Student: What chemical problem does this site on a TraR/DksA family transcriptional regulator from Streptomycetaceae pose?

Tutor: It mixes hydrophobic side chains with acidic and basic ones, so a binder must cover greasy patches while accommodating charges of both signs. All structures and binding outcomes here are computational estimates, not measurements.

Student: The target sequence is: MAAKKTAGGVTTAEDEAAVPSARTGGLAVRPGEDPWTPDEVAEARSVLQAEVLRLRSELVHSQEELTGLMRDSGDGAGDDQADTGTKNITREHELALAANAREMLEQTEHALERLDAGTYGLCEVCGRPIGKARMQAFPRATLCVEDKQKQERRG

The starting design, an 87-residue minibinder, is: SARAAQRRAAERQRRLVRQLKRAVRRGDRLRAFQLANQLLEALLDAAGEPEIAGDKEFEQFLIRLSRLMMARDYGEVRRQGEELLAQ

Folding the sequences together gives this model.
Amino acid sequence: MAAKKTAGGVTTAEDEAAVPSARTGGLAVRPGEDPWTPDEVAEARSVLQAEVLRLRSELVHSQEELTGLMRDSGDGAGDDQADTGTKNITREHELALAANAREMLEQTEHALERLDAGTYGLCEVCGRPIGKARMQAFPRATLCVEDKQKQERRG
Amino acid sequence: SARAAQRRAAERQRRLVRQLKRAVRRGDRLRAFQLANQLLEALLDAAGEPEIAGDKEFEQFLIRLSRLMMARDYGEVRRQGEELLAQ
């Protein structure tokens, strides 16, 4: 079953090794860390996929809340001043939640792309491994601790 | 000194837990997220110290906190953070 490609295709495991793989052997670890196991890679993917669904649901809910707030404001002839102030505070809060969820969704989708490309866990500044433990705790991380701290010091 | 730095880190962690407790009680979900994230980051930075590097139980605890945050259970993040810091 392993060797079967025809003249129009790629037939060897060596050709597969030249392309970044979502398989366990392709993901980076720091010196002294155990390699990523298949279960660990599957969990990382599952966590990120579940997070995409959760964030998309949160964004749908935020849109429904904002739509309702806009309809009440536009249809509410004679809103008193206290009601208007409460609706403005609620609207600002909902917008902030949506903005945060949208940013997290972009980061989560980016992490899934990196899993597929085989670059998950590499620092996007220096190219060194971020660390498996750090990636498991912060699945969306793109910077190693050193480069994250340098970025924070620059402001 | 390393001992003074450890005390500063522990005090920051305790402050974050107190703030997280207040945010959870007020239902301030965005603030709770921000504080839970800062707490996990502070704890993870501590895990990188030479004295605790390779502590598998602590690493698993951090992963558990991460999963609670992703499930939006900031109350449980706060509770487990308090238990850790009370030791």
């Amino acid at each position: 079953m392993a060797a079967k490609k025809t003249a129009g295709g790629v037939t060897t495991a060596e050709d597969e090794a030249a392309v970044p793989s979502a398989r366990t052997g392709g993901l980076a670890v720091r010196p002294g860390e155990d390699p990523w196991t298949p279960d660990e890679v599957a969990e990382a993917r599952s966590v990120l996929q579940a997070e995409v669904l959760r964030l998309r649901s949160e964004l749908v809910h935020s849109q429904e809340e904002l739509t309702g707030l806009m309809r009440d404001s536009g249809d509410g002839a004679g809103d008193d001043q206290a009601d208007t102030g409460t609706k403005n505070i609620t609207r600002e809060h909902e917008l902030a939640l949506a903005a945060n969820a949208r940013e997290m969704l972009e980061q989560t989708e980016h992490a899934l792309e990196r899993l597929d490309a085989g670059t998950y866990g590499l620092c996007e500044v220096c190219g060194r491994p971020i660390g498996k433990a750090r990636m498991q705790a912060f699945p969306r991380a793109t910077l190693c601790v050193e480069d994250k701290q340098k970025q924070e010091r620059r402001g | 000194s390393a001992r003074a730095a450890q005390r500063r880190a522990a005090e920051r962690q305790r402050r974050l837990v107190r703030q997280l407790k207040r945010a959870v009680r007020r239902g301030d979900r965005l603030r709770a997220f921000q504080l839970a994230n800062q707490l996990l980051e502070a704890l993870l930075d501590a895990a990188g110290e030479p004295e605790i590097a390779g502590d598998k139980e602590f690493e698993q605890f951090l992963i558990r906190l991460s999963r609670l945050m992703m499930a939006r259970d900031y109350g449980e993040v706060r509770r487990q953070g308090e238990e850790l810091l009370a030791q």

What happens with the binder replacement R29Q?

Tutor: R29, on helix 2, rests against target L97. The design ranks far worse than the start. Glutamine only grazes L97, so arginine's reach or charge may matter.

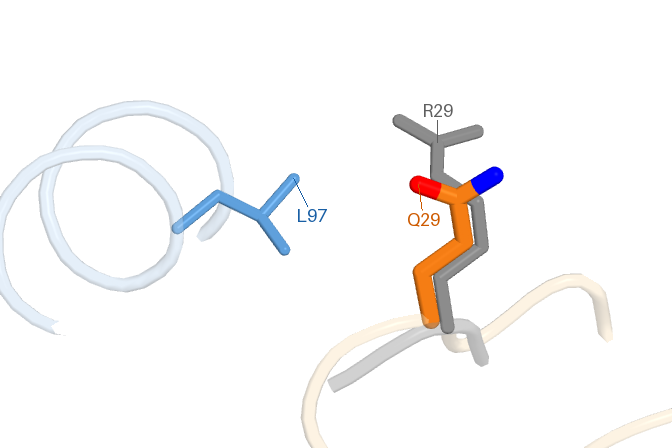
R29Q beside target L97, with the old side chain gray, the new one orange and target residues blue. Each close-up shows one of several predicted models, with close polar atoms joined by dashes; a bond that most other predictions lack is treated as absent in the text.

Student: What about I63F with R72M?

Tutor: I63, on helix 4, lies against target Q136. R72, in a loop, forms salt bridges with target E51 and E58 and leans on target R54 despite their like charge. The pair is computed to be strongly unfavorable, and no reliable complex emerges. Methionine cannot form salt bridges, though the bulkier phenylalanine may also contribute.

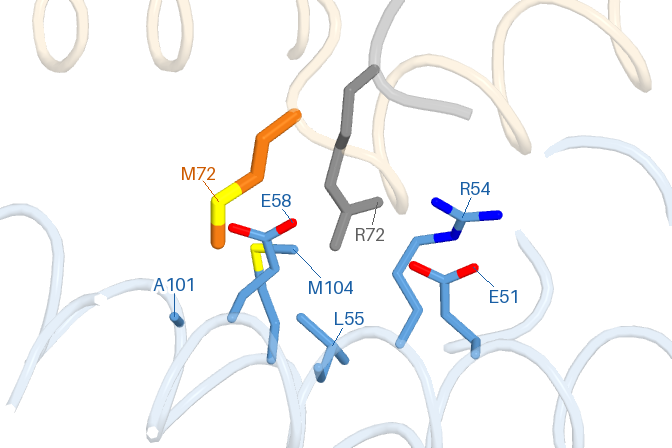
R72M with target E51, R54 and E58.

Student: And E57P with M70R?

Tutor: Both are on helix 4. E57 has no consistent target contact, while M70 sits against target V47, E51 and P139, its backbone hydrogen-bonded to target R54. This design ranks much worse. The binder shifts, arginine keeps only V47, and binder E41 loses its salt bridges to target R134 and K148. Proline may disturb the helix, or the charge may suit methionine's spot poorly.

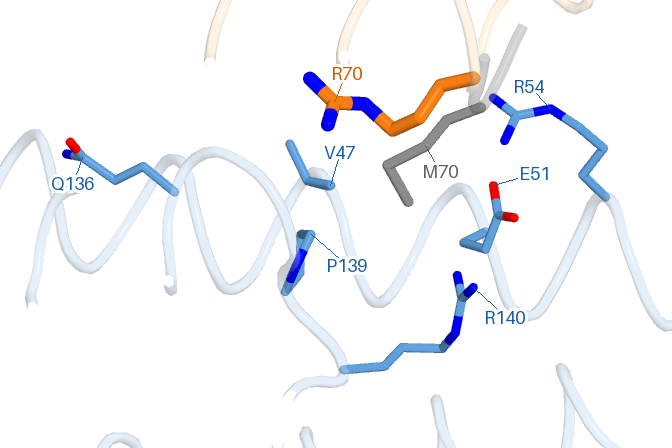
M70R among target V47, E51, R54 and P139.

Student: How do R29L and L40Y fare together?

Tutor: R29 touches target L97, and L40, also on helix 2, covers target A137 and F138. The combination is expected to hurt greatly, and the binder finds no dependable placement. Tyrosine may crowd the patch, but losing R29 could be enough.

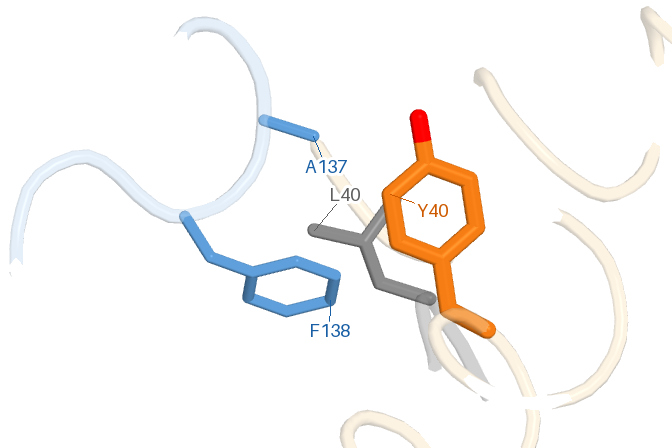
L40Y beside target A137 and F138.

Student: What does R72Y do?

Tutor: It replaces the arginine bridging target E51 and E58, and ranks far worse. Tyrosine lies against target R54 and hydrogen-bonds to it, but the salt bridges disappear, as does the one between binder E41 and target R134. A neutral ring apparently cannot make up for that pairing with the acids.

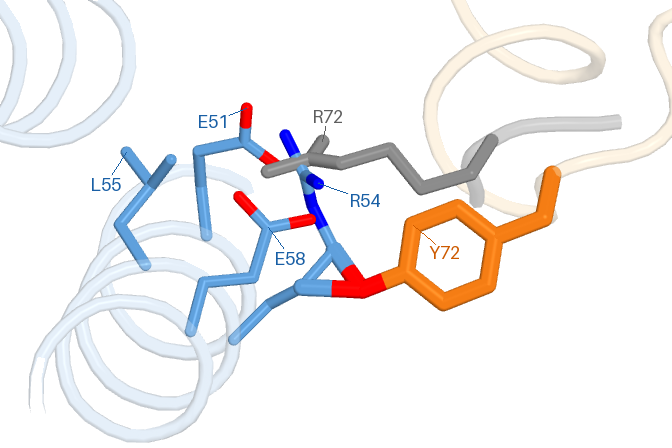
R72Y near target E51, R54 and E58.

Student: And L40I?

Tutor: L40 contacts target A137 and F138. The replacement is computed to be favorable, so this becomes the best design so far. Isoleucine keeps F138 and gives up A137. Its branched shape may fit better, though the contacts alone don't explain the gain.

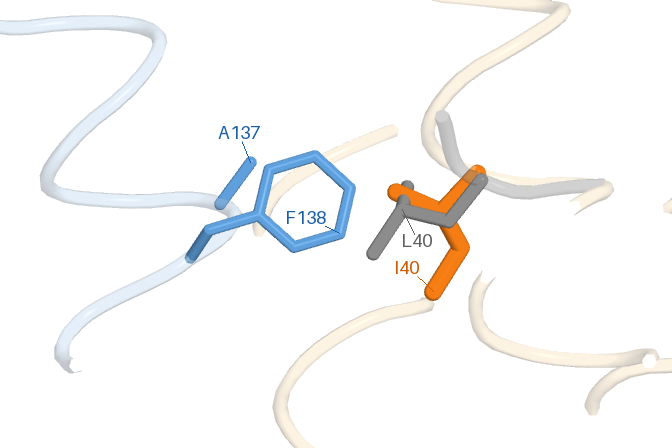
L40I beside target A137 and F138.

Student: With I40 carried forward, what about L44G?

Tutor: L44, on helix 2, nestles against target R134 and F138. The design ranks much worse, with no trustworthy binding arrangement. Glycine removes the hydrophobic side chain and tends to loosen helices, and either could be responsible.

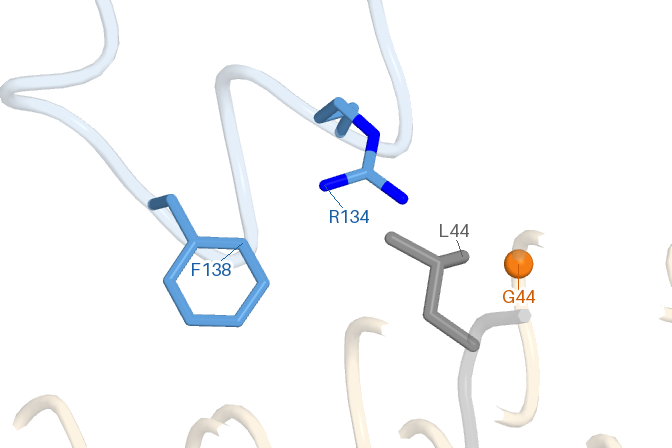
L44G with target R134 and F138.

Student: What comes of Q13F with M70R?

Tutor: Q13, on helix 1, makes no lasting target contact, whereas M70 meets target V47, E51, R54 and P139. The pair is computed to be highly unfavorable, and the complex is left uncertain. Suspicion falls on M70R because it is at the interface, but its effect is not isolated.

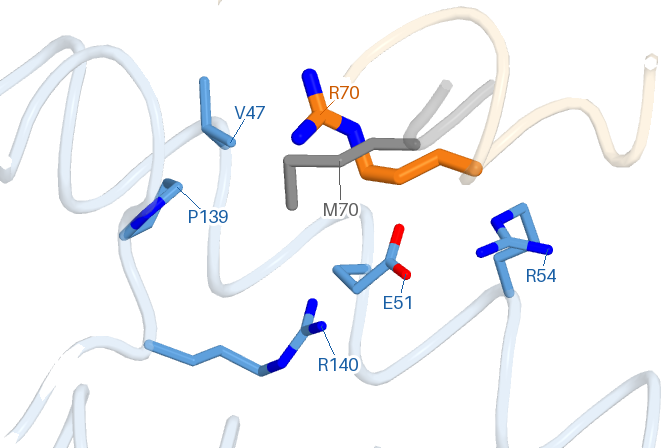
M70R with target V47, E51, R54 and P139.

Student: How about F33L with D45E?

Tutor: Both lie on helix 2. F33 rests on target N100 and M104, and in the best design so far D45 forms a salt bridge with target R134. This design ranks better and takes over as the best so far. Leucine keeps M104, glutamate just brushes target Q149, and binder L30 gains contact with target L97. A smaller residue at 33 may let the helix settle, but neither replacement can take the credit alone.

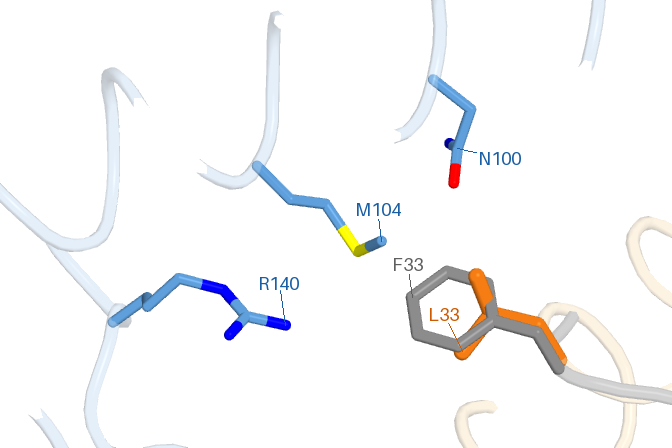
F33L near target N100 and M104.

Student: Keeping L33, I40 and E45, what do L44G and M70R do?

Tutor: L44 covers target R134 and F138, and M70 occupies the patch around target V47 and P139. Replacing both is expected to hurt severely, and no convincing complex forms. L44G does that alone in the earlier design, so this says little about M70R.

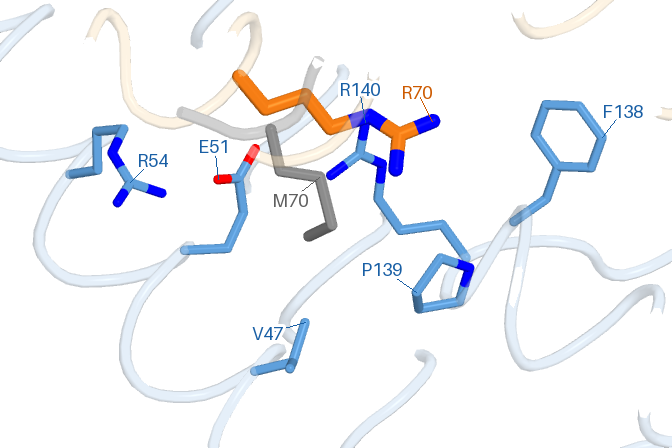
M70R near target V47, F138 and P139.

Student: And L30R with I52E?

Tutor: Binder L30, on helix 2, touches target A96, L97 and N100, while I52, on helix 3, touches target A133. The design ranks far worse, and its placement is unresolved. Both replacements put charges on largely nonpolar contacts, a plausible cost for either.

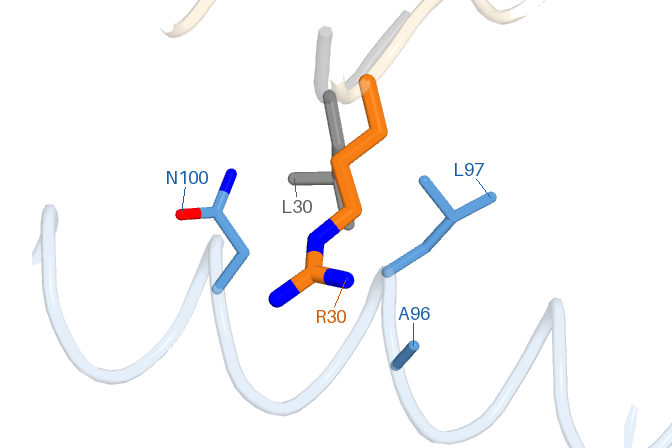
Binder L30R beside target A96, L97 and N100.

Student: What about R29Y?

Tutor: In the best design so far, R29 only skims target L97. Tyrosine is computed to be very unfavorable, with no reliable docking. Such a faint contact doesn't explain this. Every replacement tried here removes a positive charge, so electrostatics may be involved.

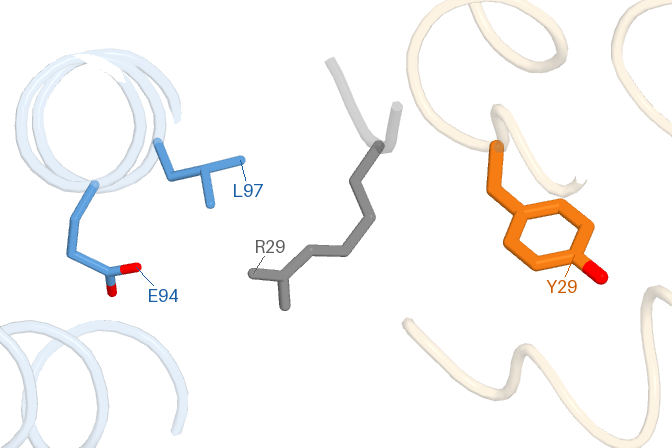
R29Y near target E94 and L97.

Student: How does E41D with A53V turn out?

Tutor: E41, on helix 2, forms a salt bridge with target R134 and lies against target F138. A53, on helix 3, barely reaches target G32. Together the replacements rank much worse, leaving no credible binding position. Aspartate keeps the charge but may be too short, although valine's added bulk could also matter.

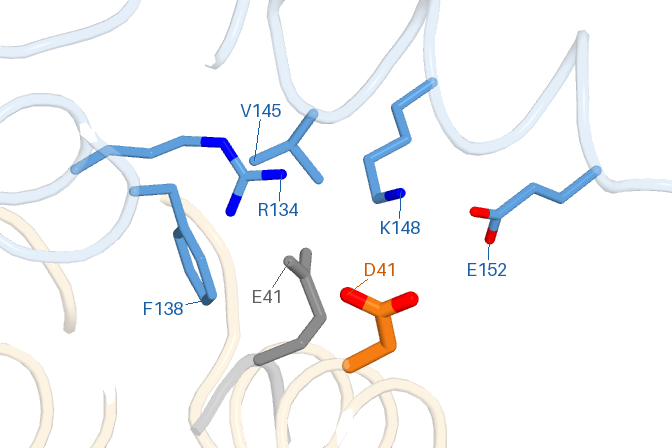
E41D with target R134, F138 and K148.

Student: And L33M with L44V?

Tutor: L33 contacts target M104, and L44 contacts target R134 and F138. The pair is expected to hurt substantially. Methionine touches N100 instead, valine keeps only F138, and binder E41 loses its salt bridge to R134. As with glycine, a shorter residue at 44 may leave R134 unsupported, but methionine's share is unknown.

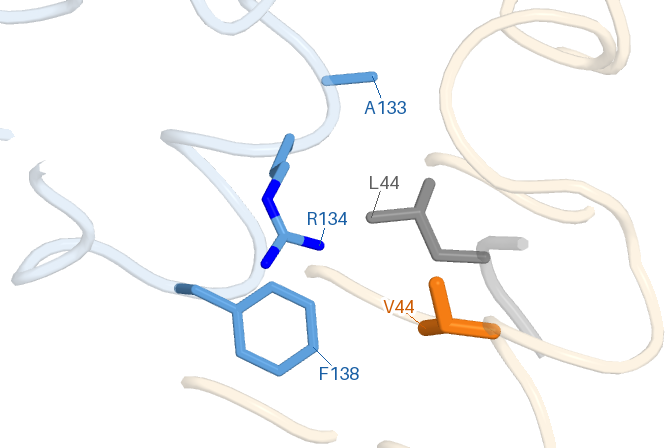
L44V beside target A133, R134 and F138.

Student: What happens with L33A and E49L?

Tutor: L33 sits on target M104, and E49, on helix 3, lies against target R30. This design ranks worse. Neither new residue holds a target contact, and binder L30 loses target L97. Alanine is probably too small to reach M104, and leucine lacks a charge to complement R30.

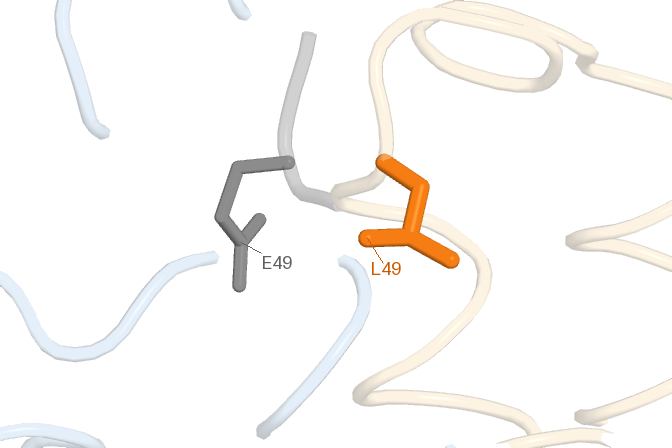
E49L, with no target residue close enough to be drawn.

Student: What about R72D?

Tutor: R72 pairs with target E51 and E58. Aspartate is computed to be strongly unfavorable, and no dependable complex results. It could complement target R54, but likely repulsion from the acids and the lost salt bridges seem to outweigh that.

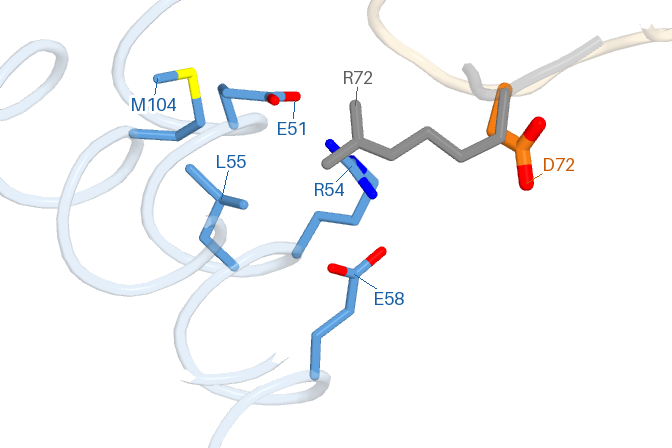
R72D among target E51, R54 and E58.

Student: And E41Q?

Tutor: E41 pairs with target R134 and rests on target F138. The design ranks far worse. Glutamine hydrogen-bonds to target E152 instead, and the binder shifts, breaking the contact of binder L33 with target M104 and the salt bridge of binder K56 with target D34. Since glutamine is nearly the same size, the negative charge probably helps hold the binder in position.

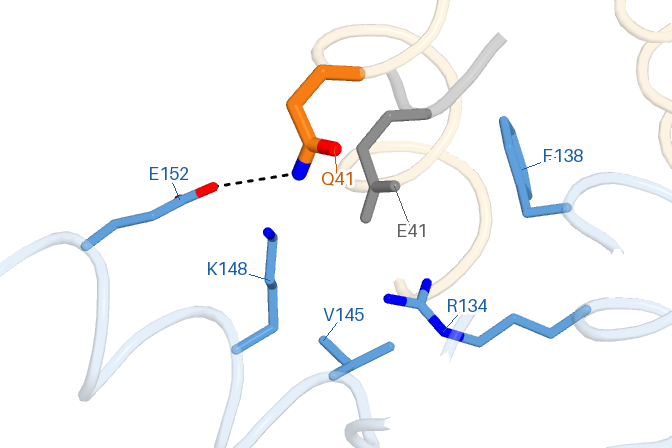
E41Q near target R134, F138 and E152.

Student: How do L30M and R72K fare?

Tutor: Binder L30 covers target A96, L97 and N100, and R72 bridges target E51 and E58. The combination is expected to hurt greatly, and the binding arrangement is undetermined. Lysine keeps the charge but lacks arginine's broad guanidinium group, which may be needed to span the acids. Methionine could be at fault too.

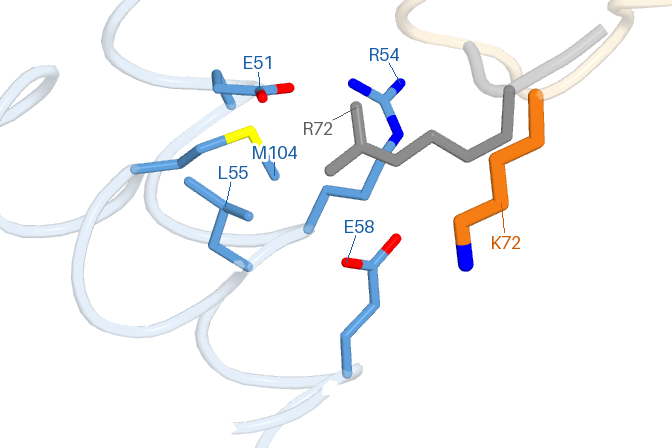
R72K with target E51, R54 and E58.

Student: Which design is best overall?

Tutor: The one carrying F33L, L40I and D45E, which ranks better than the start and has a confidently predicted interface: SARAAQRRAAERQRRLVRQLKRAVRRGDRLRALQLANQLIEALLEAAGEPEIAGDKEFEQFLIRLSRLMMARDYGEVRRQGEELLAQ

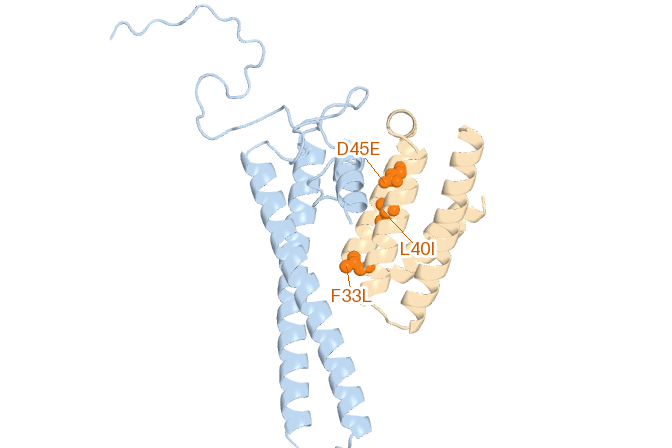
The final complex, with the target pale blue, the binder pale orange and side chains that differ from the start as orange spheres.

Student: So what does this target want from a binder?

Tutor: The predictions favor aliphatic side chains along helix 2: L30 on target A96, L97 and N100, L33 on target M104, and I40 and L44 on target F138. They favor glutamate at 41 for target R134, arginine at 72 for target E51 and E58, and keeping R29, for less clear reasons.

On helix 4, the favored design keeps M70 against target V47 and P139, with I63 on target Q136 and S66 hydrogen-bonded to the backbone of target A137. Binder K56 and R67 pair with target D34 and E43. None of these is tested alone, nor are the helix 3 contacts of E49 and I52.

The predictions argue against glycine at 44, neutralizing E41, and neutralizing or reversing the charge at 72. More tentatively, since the evidence comes from combined replacements, they disfavor alanine at 33, valine at 44 and charges at hydrophobic positions 30, 52 and 70.